Designing a minibinder against a carrier domain-containing protein

The target is a carrier domain-containing protein from Pseudonocardiaceae.

Target sequence: MTVQNEQPAVAPDMATEIREILVSAAGLDPSAFDGAEHDSLAELGLDSLATMELQSIVQTRHQIRIPDESLAMSVPQIAAFIRDGQAERV

Starting binder, 65 residues: SEDEEKIRELYEHFKELYNFMKDRLGDDEEAKEELREYLRRQWRRVMGGRHEDVFDRMIEIIFSQ

Predicted starting complex, target first:
């Protein structure tokens, strides 16, 4: 079964978008994710200001409110939360 | 111009973030100062040290709400 047809990838996945936000807006070094992709935002060294900026951007772009506890969540967990919220919209 | 577009985008973003946070900030001057320096870091990454006077004026306008 061939998974690589010529249909183009539409958009970066949600986890990639979240990482790019954290790098560009909160100033996180991209290398901070090396071997730490499942660390919480707090374990990556982010604080409540960076988390609130992420919440604000995600709300504006996707109309999904990330919970205040997201400082204790990893990037994959945040991405899954957003995807679940998008799937429940009708 | 590219700088004008970036300034407009940063202004809208900073205003939205401040409005998102302002009830939490209240009268906490330390928290406001932390936010200002956080936003200045973002400004410097985007603007490369240009237009610092514009940033200062923008923050005065936003924080006086």
């Amino acid at each position: 079964m061939t998974v690589q047809n010529e249909q183009p990838a539409v958009a970066p996945d949600m986890a990639t978008e979240i990482r790019e936000i954290l790098v560009s807006a909160a100033g996180l070094d991209p290398s901070a994710f090396d071997g730490a992709e499942h660390d919480s935002l707090a374990e990556l060294g982010l604080d409540s200001l960076a988390t609130m900026e992420l919440q604000s951007i995600v709300q504006t772009r996707h109309q999904i409110r990330i919970p205040d506890e997201s400082l204790a969540m990893s990037v994959p967990q945040i991405a899954a939360f957003i995807r679940d919220g998008q799937a429940e919209r009708v | 111009s590219e700088d004008e577009e970036k300034i407009r985008e940063l202004y809208e973003h900073f205003k939205e973030l401040y409005n998102f946070m302002k009830d939490r900030l209240g009268d906490d001057e330390e928290a406001k100062e932390e936010l200002r320096e956080y936003l200045r870091r973002q400004w410097r990454r985007v603007m490369g040290g240009r237009h610092e006077d514009v940033f200062d004026r923008m923050i005065e306008i936003i924080f006086s709400q």

All structures and binding effects here are computed rather than measured, and they may be mistaken.

Design 1. Would H13W+M21I bind better or worse than the template, the best design so far and for now the starting binder? Result: Far worse, by prediction. In the template's first helix, H13 hydrogen-bonds to target E53 and rests against target I57, while M21 touches target M52. The variant has no reliable binding pose. Bulky tryptophan may not fit the histidine's place, and branched isoleucine lacks methionine's reach, but either substitution could be responsible.

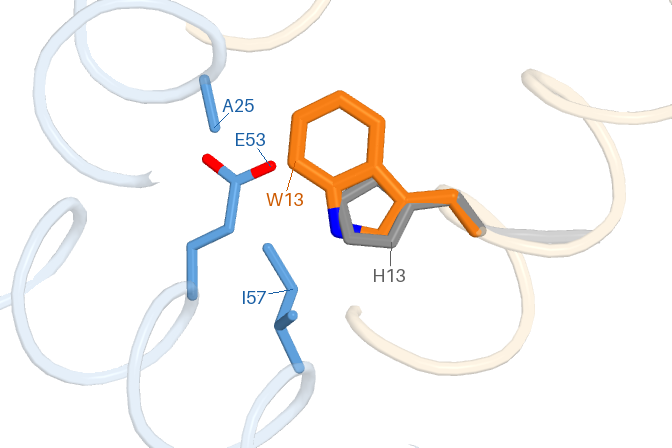
H13W laid onto the template's pose near target A25, E53 and I57, with the old side chain gray, the new one orange and target residues blue. These views use one predicted model apiece and draw its polar contacts as dashes; the text counts only contacts that most of the models share.

Design 2. If the binder carried L17K+Y38I, would its binding get stronger? Result: No, it is predicted to weaken greatly. Binder L17 lies against target E53. Binder Y38, on the second helix, covers target L49, A50 and E53 and hydrogen-bonds to that glutamate. Lysine might seem a natural partner for E53, yet the model cannot place this variant with confidence. Burying a charge and losing the tyrosine are both plausible costs.

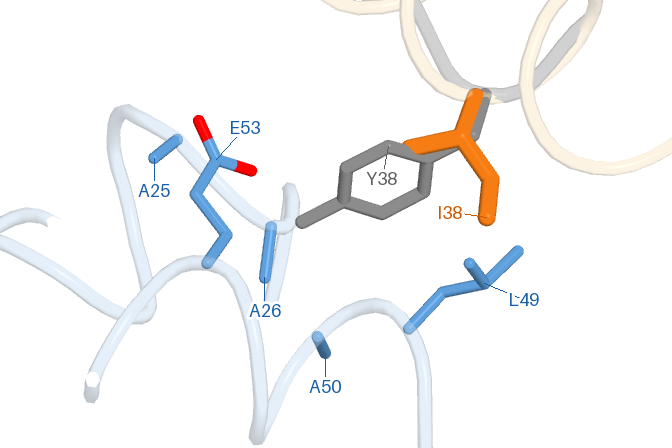
Y38I laid onto the template's pose near target L49, A50 and E53.

Design 3. Is Q42E expected to increase affinity? Result: No; a large decrease is expected. Binder Q42, on the second helix, sits against target A25, and with glutamate there no dependable pose emerges. The side chains are almost the same shape, so charge is the likely problem, especially with the target's acidic E53 nearby.

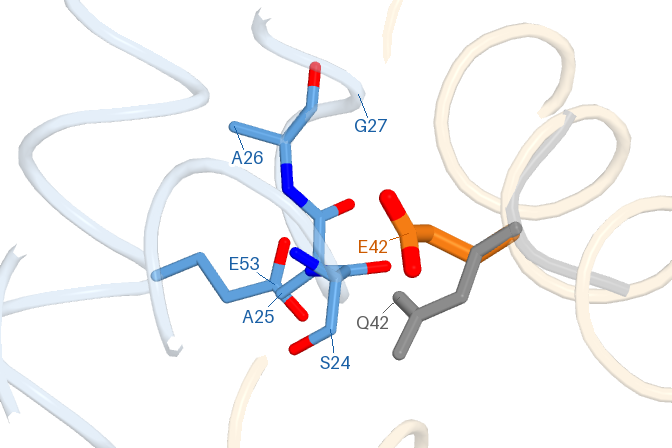
Q42E laid onto the template's pose near target A25, G27 and E53.

Design 4. Would passing over A31F+Q42S mean missing a better binder? Result: Yes, it is predicted to bind better, and it becomes the template. Binder position 31 has no lasting target contact as alanine or phenylalanine, and S42 only grazes target A25, where glutamine sat against it. The contacts do not explain the gain, and neither substitution can claim it alone. Position 42 does seem to tolerate a small, neutral side chain.

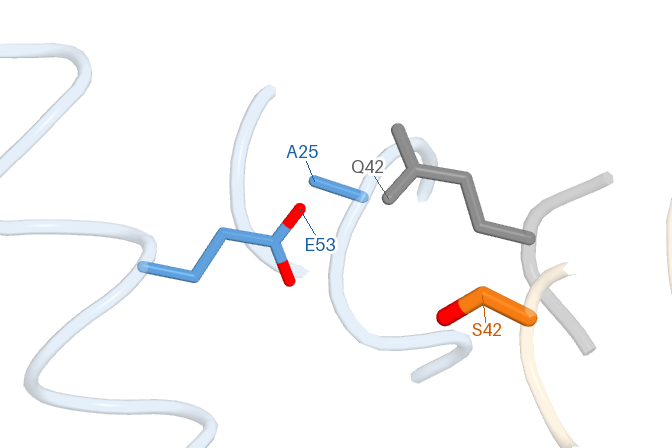
Q42S beside target A25 and E53.

Design 5. Is this binder improved by R24K? Result: It appears not; predicted binding is about the same, so the template stays. Binder R24, on the first helix, forms a salt bridge with target D68 but lies near the like charge of target R65. Lysine keeps the bridge and avoids that close approach, while binder F20 loses contact with target M52. Either positive side chain seems to serve.

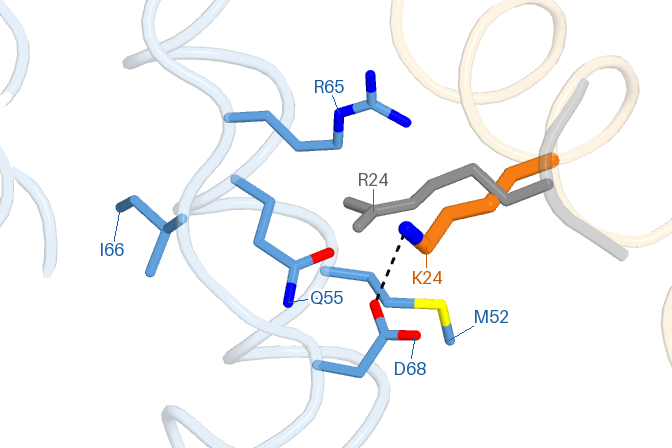
R24K near target M52, R65 and D68.

Design 6. Would L35R bind better or worse than the template? Result: Worse, in the model, so L35 stays. This second-helix position only brushes target L49, as leucine or as arginine, and the variant even adds a contact between binder E34 and target L49. The interface contacts therefore offer no explanation. Perhaps leucine supports the binder's own packing in a way a charged side chain cannot.

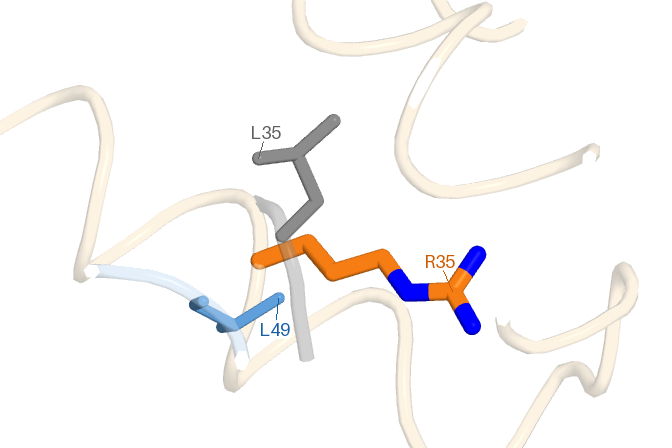
L35R beside target L49.

Design 7. With L17F, would binding get stronger? Result: Yes, it is predicted to strengthen, and this becomes the template. Binder L17 touched target E53, whereas F17 spans both E53 and M52, although binder F20 gives up its own contact with M52. Aromatic rings pair well with methionine, and the broader nonpolar face probably covers this stretch of target helix more fully.

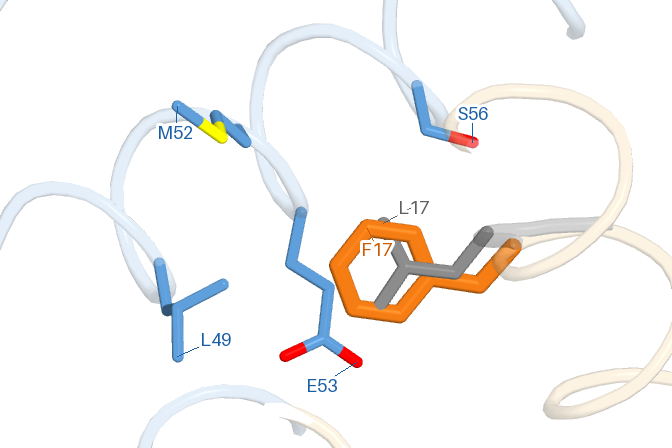
L17F near target L49, M52, E53 and S56.

Design 8. Is F14Y expected to raise affinity? Result: No; little change is expected, and the template keeps F14. Binder position 14 is on the first helix, but neither ring makes steady contact with the target. The added hydroxyl presumably has nothing there to bind or disturb.

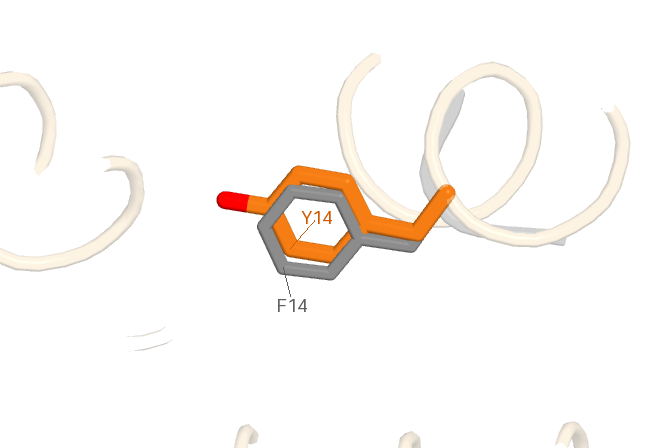
F14Y, with no target residue close enough to be drawn.

Design 9. Would skipping L35Y cost us a better binder? Result: No, predicted binding declines, and it is set aside. Like leucine, binder Y35 only skims target L49, and binder F20 regains contact with target M52, so again the contacts do not account for the loss. With arginine and tyrosine both faring worse, leucine's size and nonpolar character seem to suit this position.

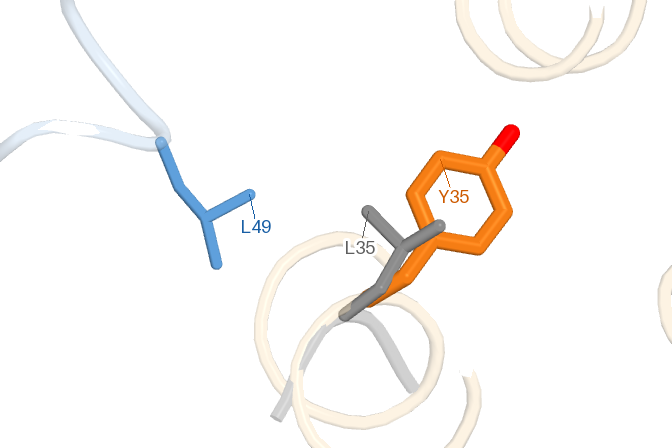
L35Y beside target L49.

Design 10. Is the binder improved by Y38R+R45K? Result: It appears not; predicted binding worsens sharply. In the template's second helix, Y38 covers target L49, A50 and E53, while R45 hydrogen-bonds to the backbone of target A25 and lies against target G27. The variant yields no trustworthy pose. Arginine could in principle pair with E53, but it may cover the nonpolar patch poorly, and lysine may miss the backbone bond. Their effects cannot be separated here.

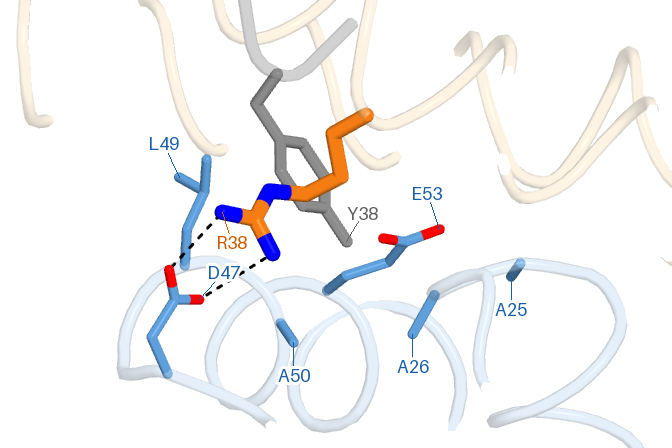
Y38R near target D47, L49, A50 and E53.

Design 11. Would R45V bind better or worse than the template? Result: Far worse, according to the prediction. Binder R45 reaches the backbone of target A25 and the loop residue G27, whereas V45 makes no lasting target contact. Valine is short and has no side-chain hydrogen-bond donor. This single substitution suggests that the arginine is a major anchor.

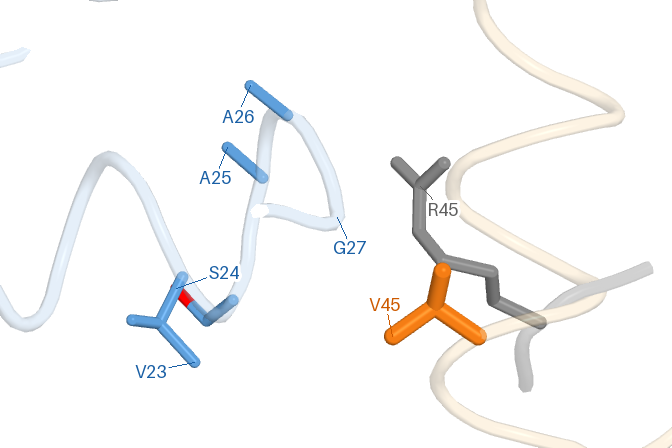
R45V near target A25, A26 and G27.

Design 12. If the binder carried F20Q, would it hold the target more tightly? Result: No, its predicted hold loosens, so F20 stays. From the binder's first helix, F20 lies across target Q55, S56 and Q59, while Q20 retains only S56. Although these target residues are polar, a broad ring apparently suits them better than a flexible amide.

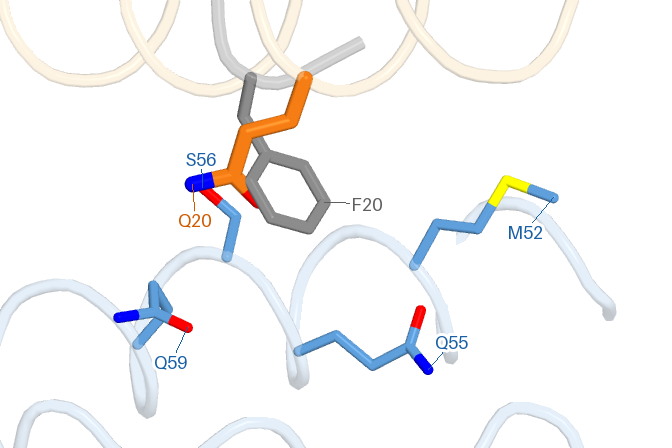
F20Q near target M52, Q55, S56 and Q59.

Design 13. Is E16T expected to increase affinity? Result: Yes, an increase is expected, and this is the new template. Binder position 16, on the first helix, makes only glancing contact with target S56 and T60 both before and after. Removing a negative charge near an acidic target may help, but the contacts themselves show no cause.

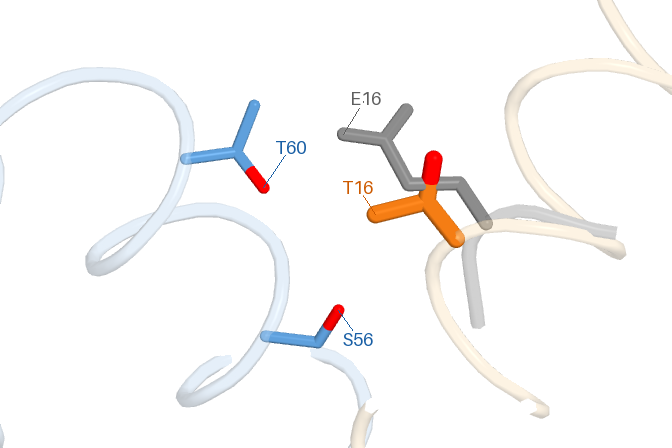
E16T beside target S56 and T60.

Design 14. Would leaving out F17L+Y38F mean overlooking a stronger binder? Result: No, predicted binding falls steeply, and the template stands. Binder L17 keeps target E53 but loses M52, undoing the earlier gain. Binder F38 still covers target L49, A50 and E53 but cannot hydrogen-bond to the glutamate. A new contact between binder M21 and target L49 does not compensate. The missing hydroxyl probably matters, though its cost is mixed with that of the reversal at 17.

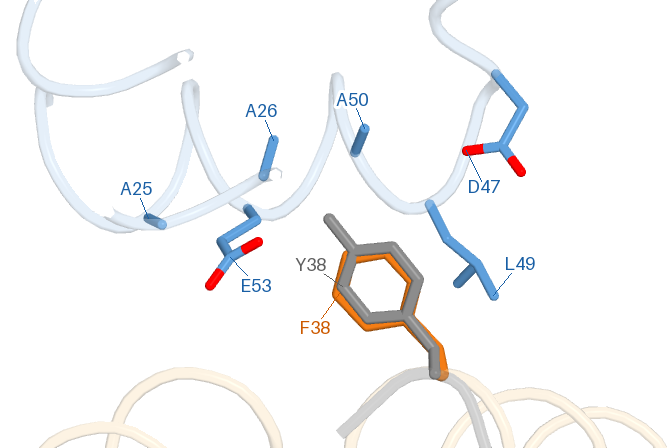
Y38F near target L49, A50 and E53.

Design 15. Is the binder improved by N19Q+D27G? Result: It appears so; predicted binding strengthens, and both substitutions join the template. Neither binder position, 19 in the first helix or 27 in the following loop, steadily touches the target before or after. Elsewhere, binder M21 gains target L49 and binder L25 loses target M52. Glutamine favors helices and glycine eases turns, so an indirect effect is plausible, but the credit cannot be divided.

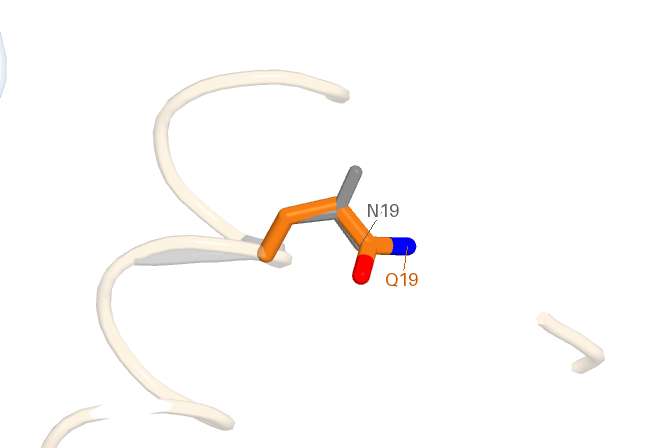
N19Q, with no target residue close enough to be drawn.

Design 16. Would F17Y bind better or worse than the template? Result: Worse, as modelled, so F17 stays. Binder Y17 preserves the contacts with target M52 and E53 and adds a hydrogen bond to the backbone of target L49. An extra bond need not be a net gain: stripping water from the hydroxyl, or making room for it, may cost more than the bond returns.

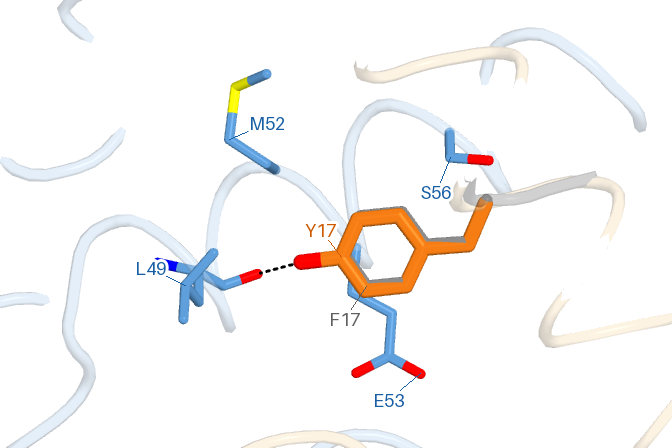
F17Y near target L49, M52, E53 and S56.

The best design overall is design 15, which carries E16T+L17F+N19Q+D27G+A31F+Q42S. It is predicted to bind far better than the starting binder, with a confidently modelled interface.

Final sequence: SEDEEKIRELYEHFKTFYQFMKDRLGGDEEFKEELREYLRRSWRRVMGGRHEDVFDRMIEIIFSQ

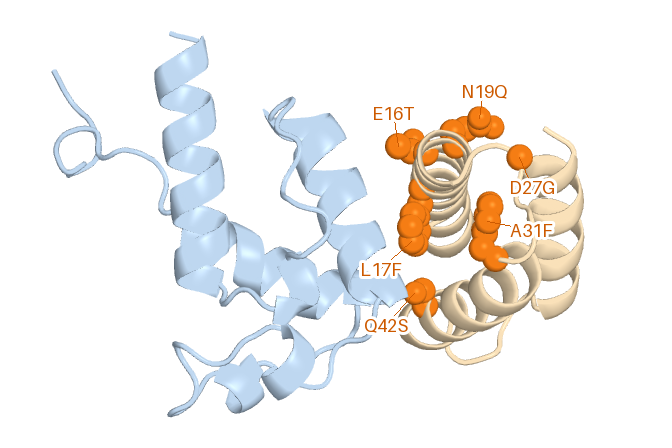
The final complex, with the target pale blue, the binder pale orange and side chains that differ from the start as orange spheres.

What does this target want from a binder? The predictions favor nonpolar and aromatic cover along the target helix from L49 to Q59, supplied by binder F17, F20, M21 and Y38. They also favor keeping hydrogen-bond donors in place: binder H13 and Y38 for target E53, and the long R45 for the backbone of target A25. Of these three, only R45 was changed alone. At the edges, binder E34 touches target L49, and binder R24 ends up against target M52 and R65 with a hydrogen bond to Q59; lysine did about as well at 24 in an earlier template.

The predictions further favor leucine at binder position 35 and neutral side chains at 16 and 42. They argue against glutamate at those two positions, arginine or tyrosine at 35, a short nonpolar side chain at 45, replacing the ring at 20 with an amide, and adding a hydroxyl to the ring at 17.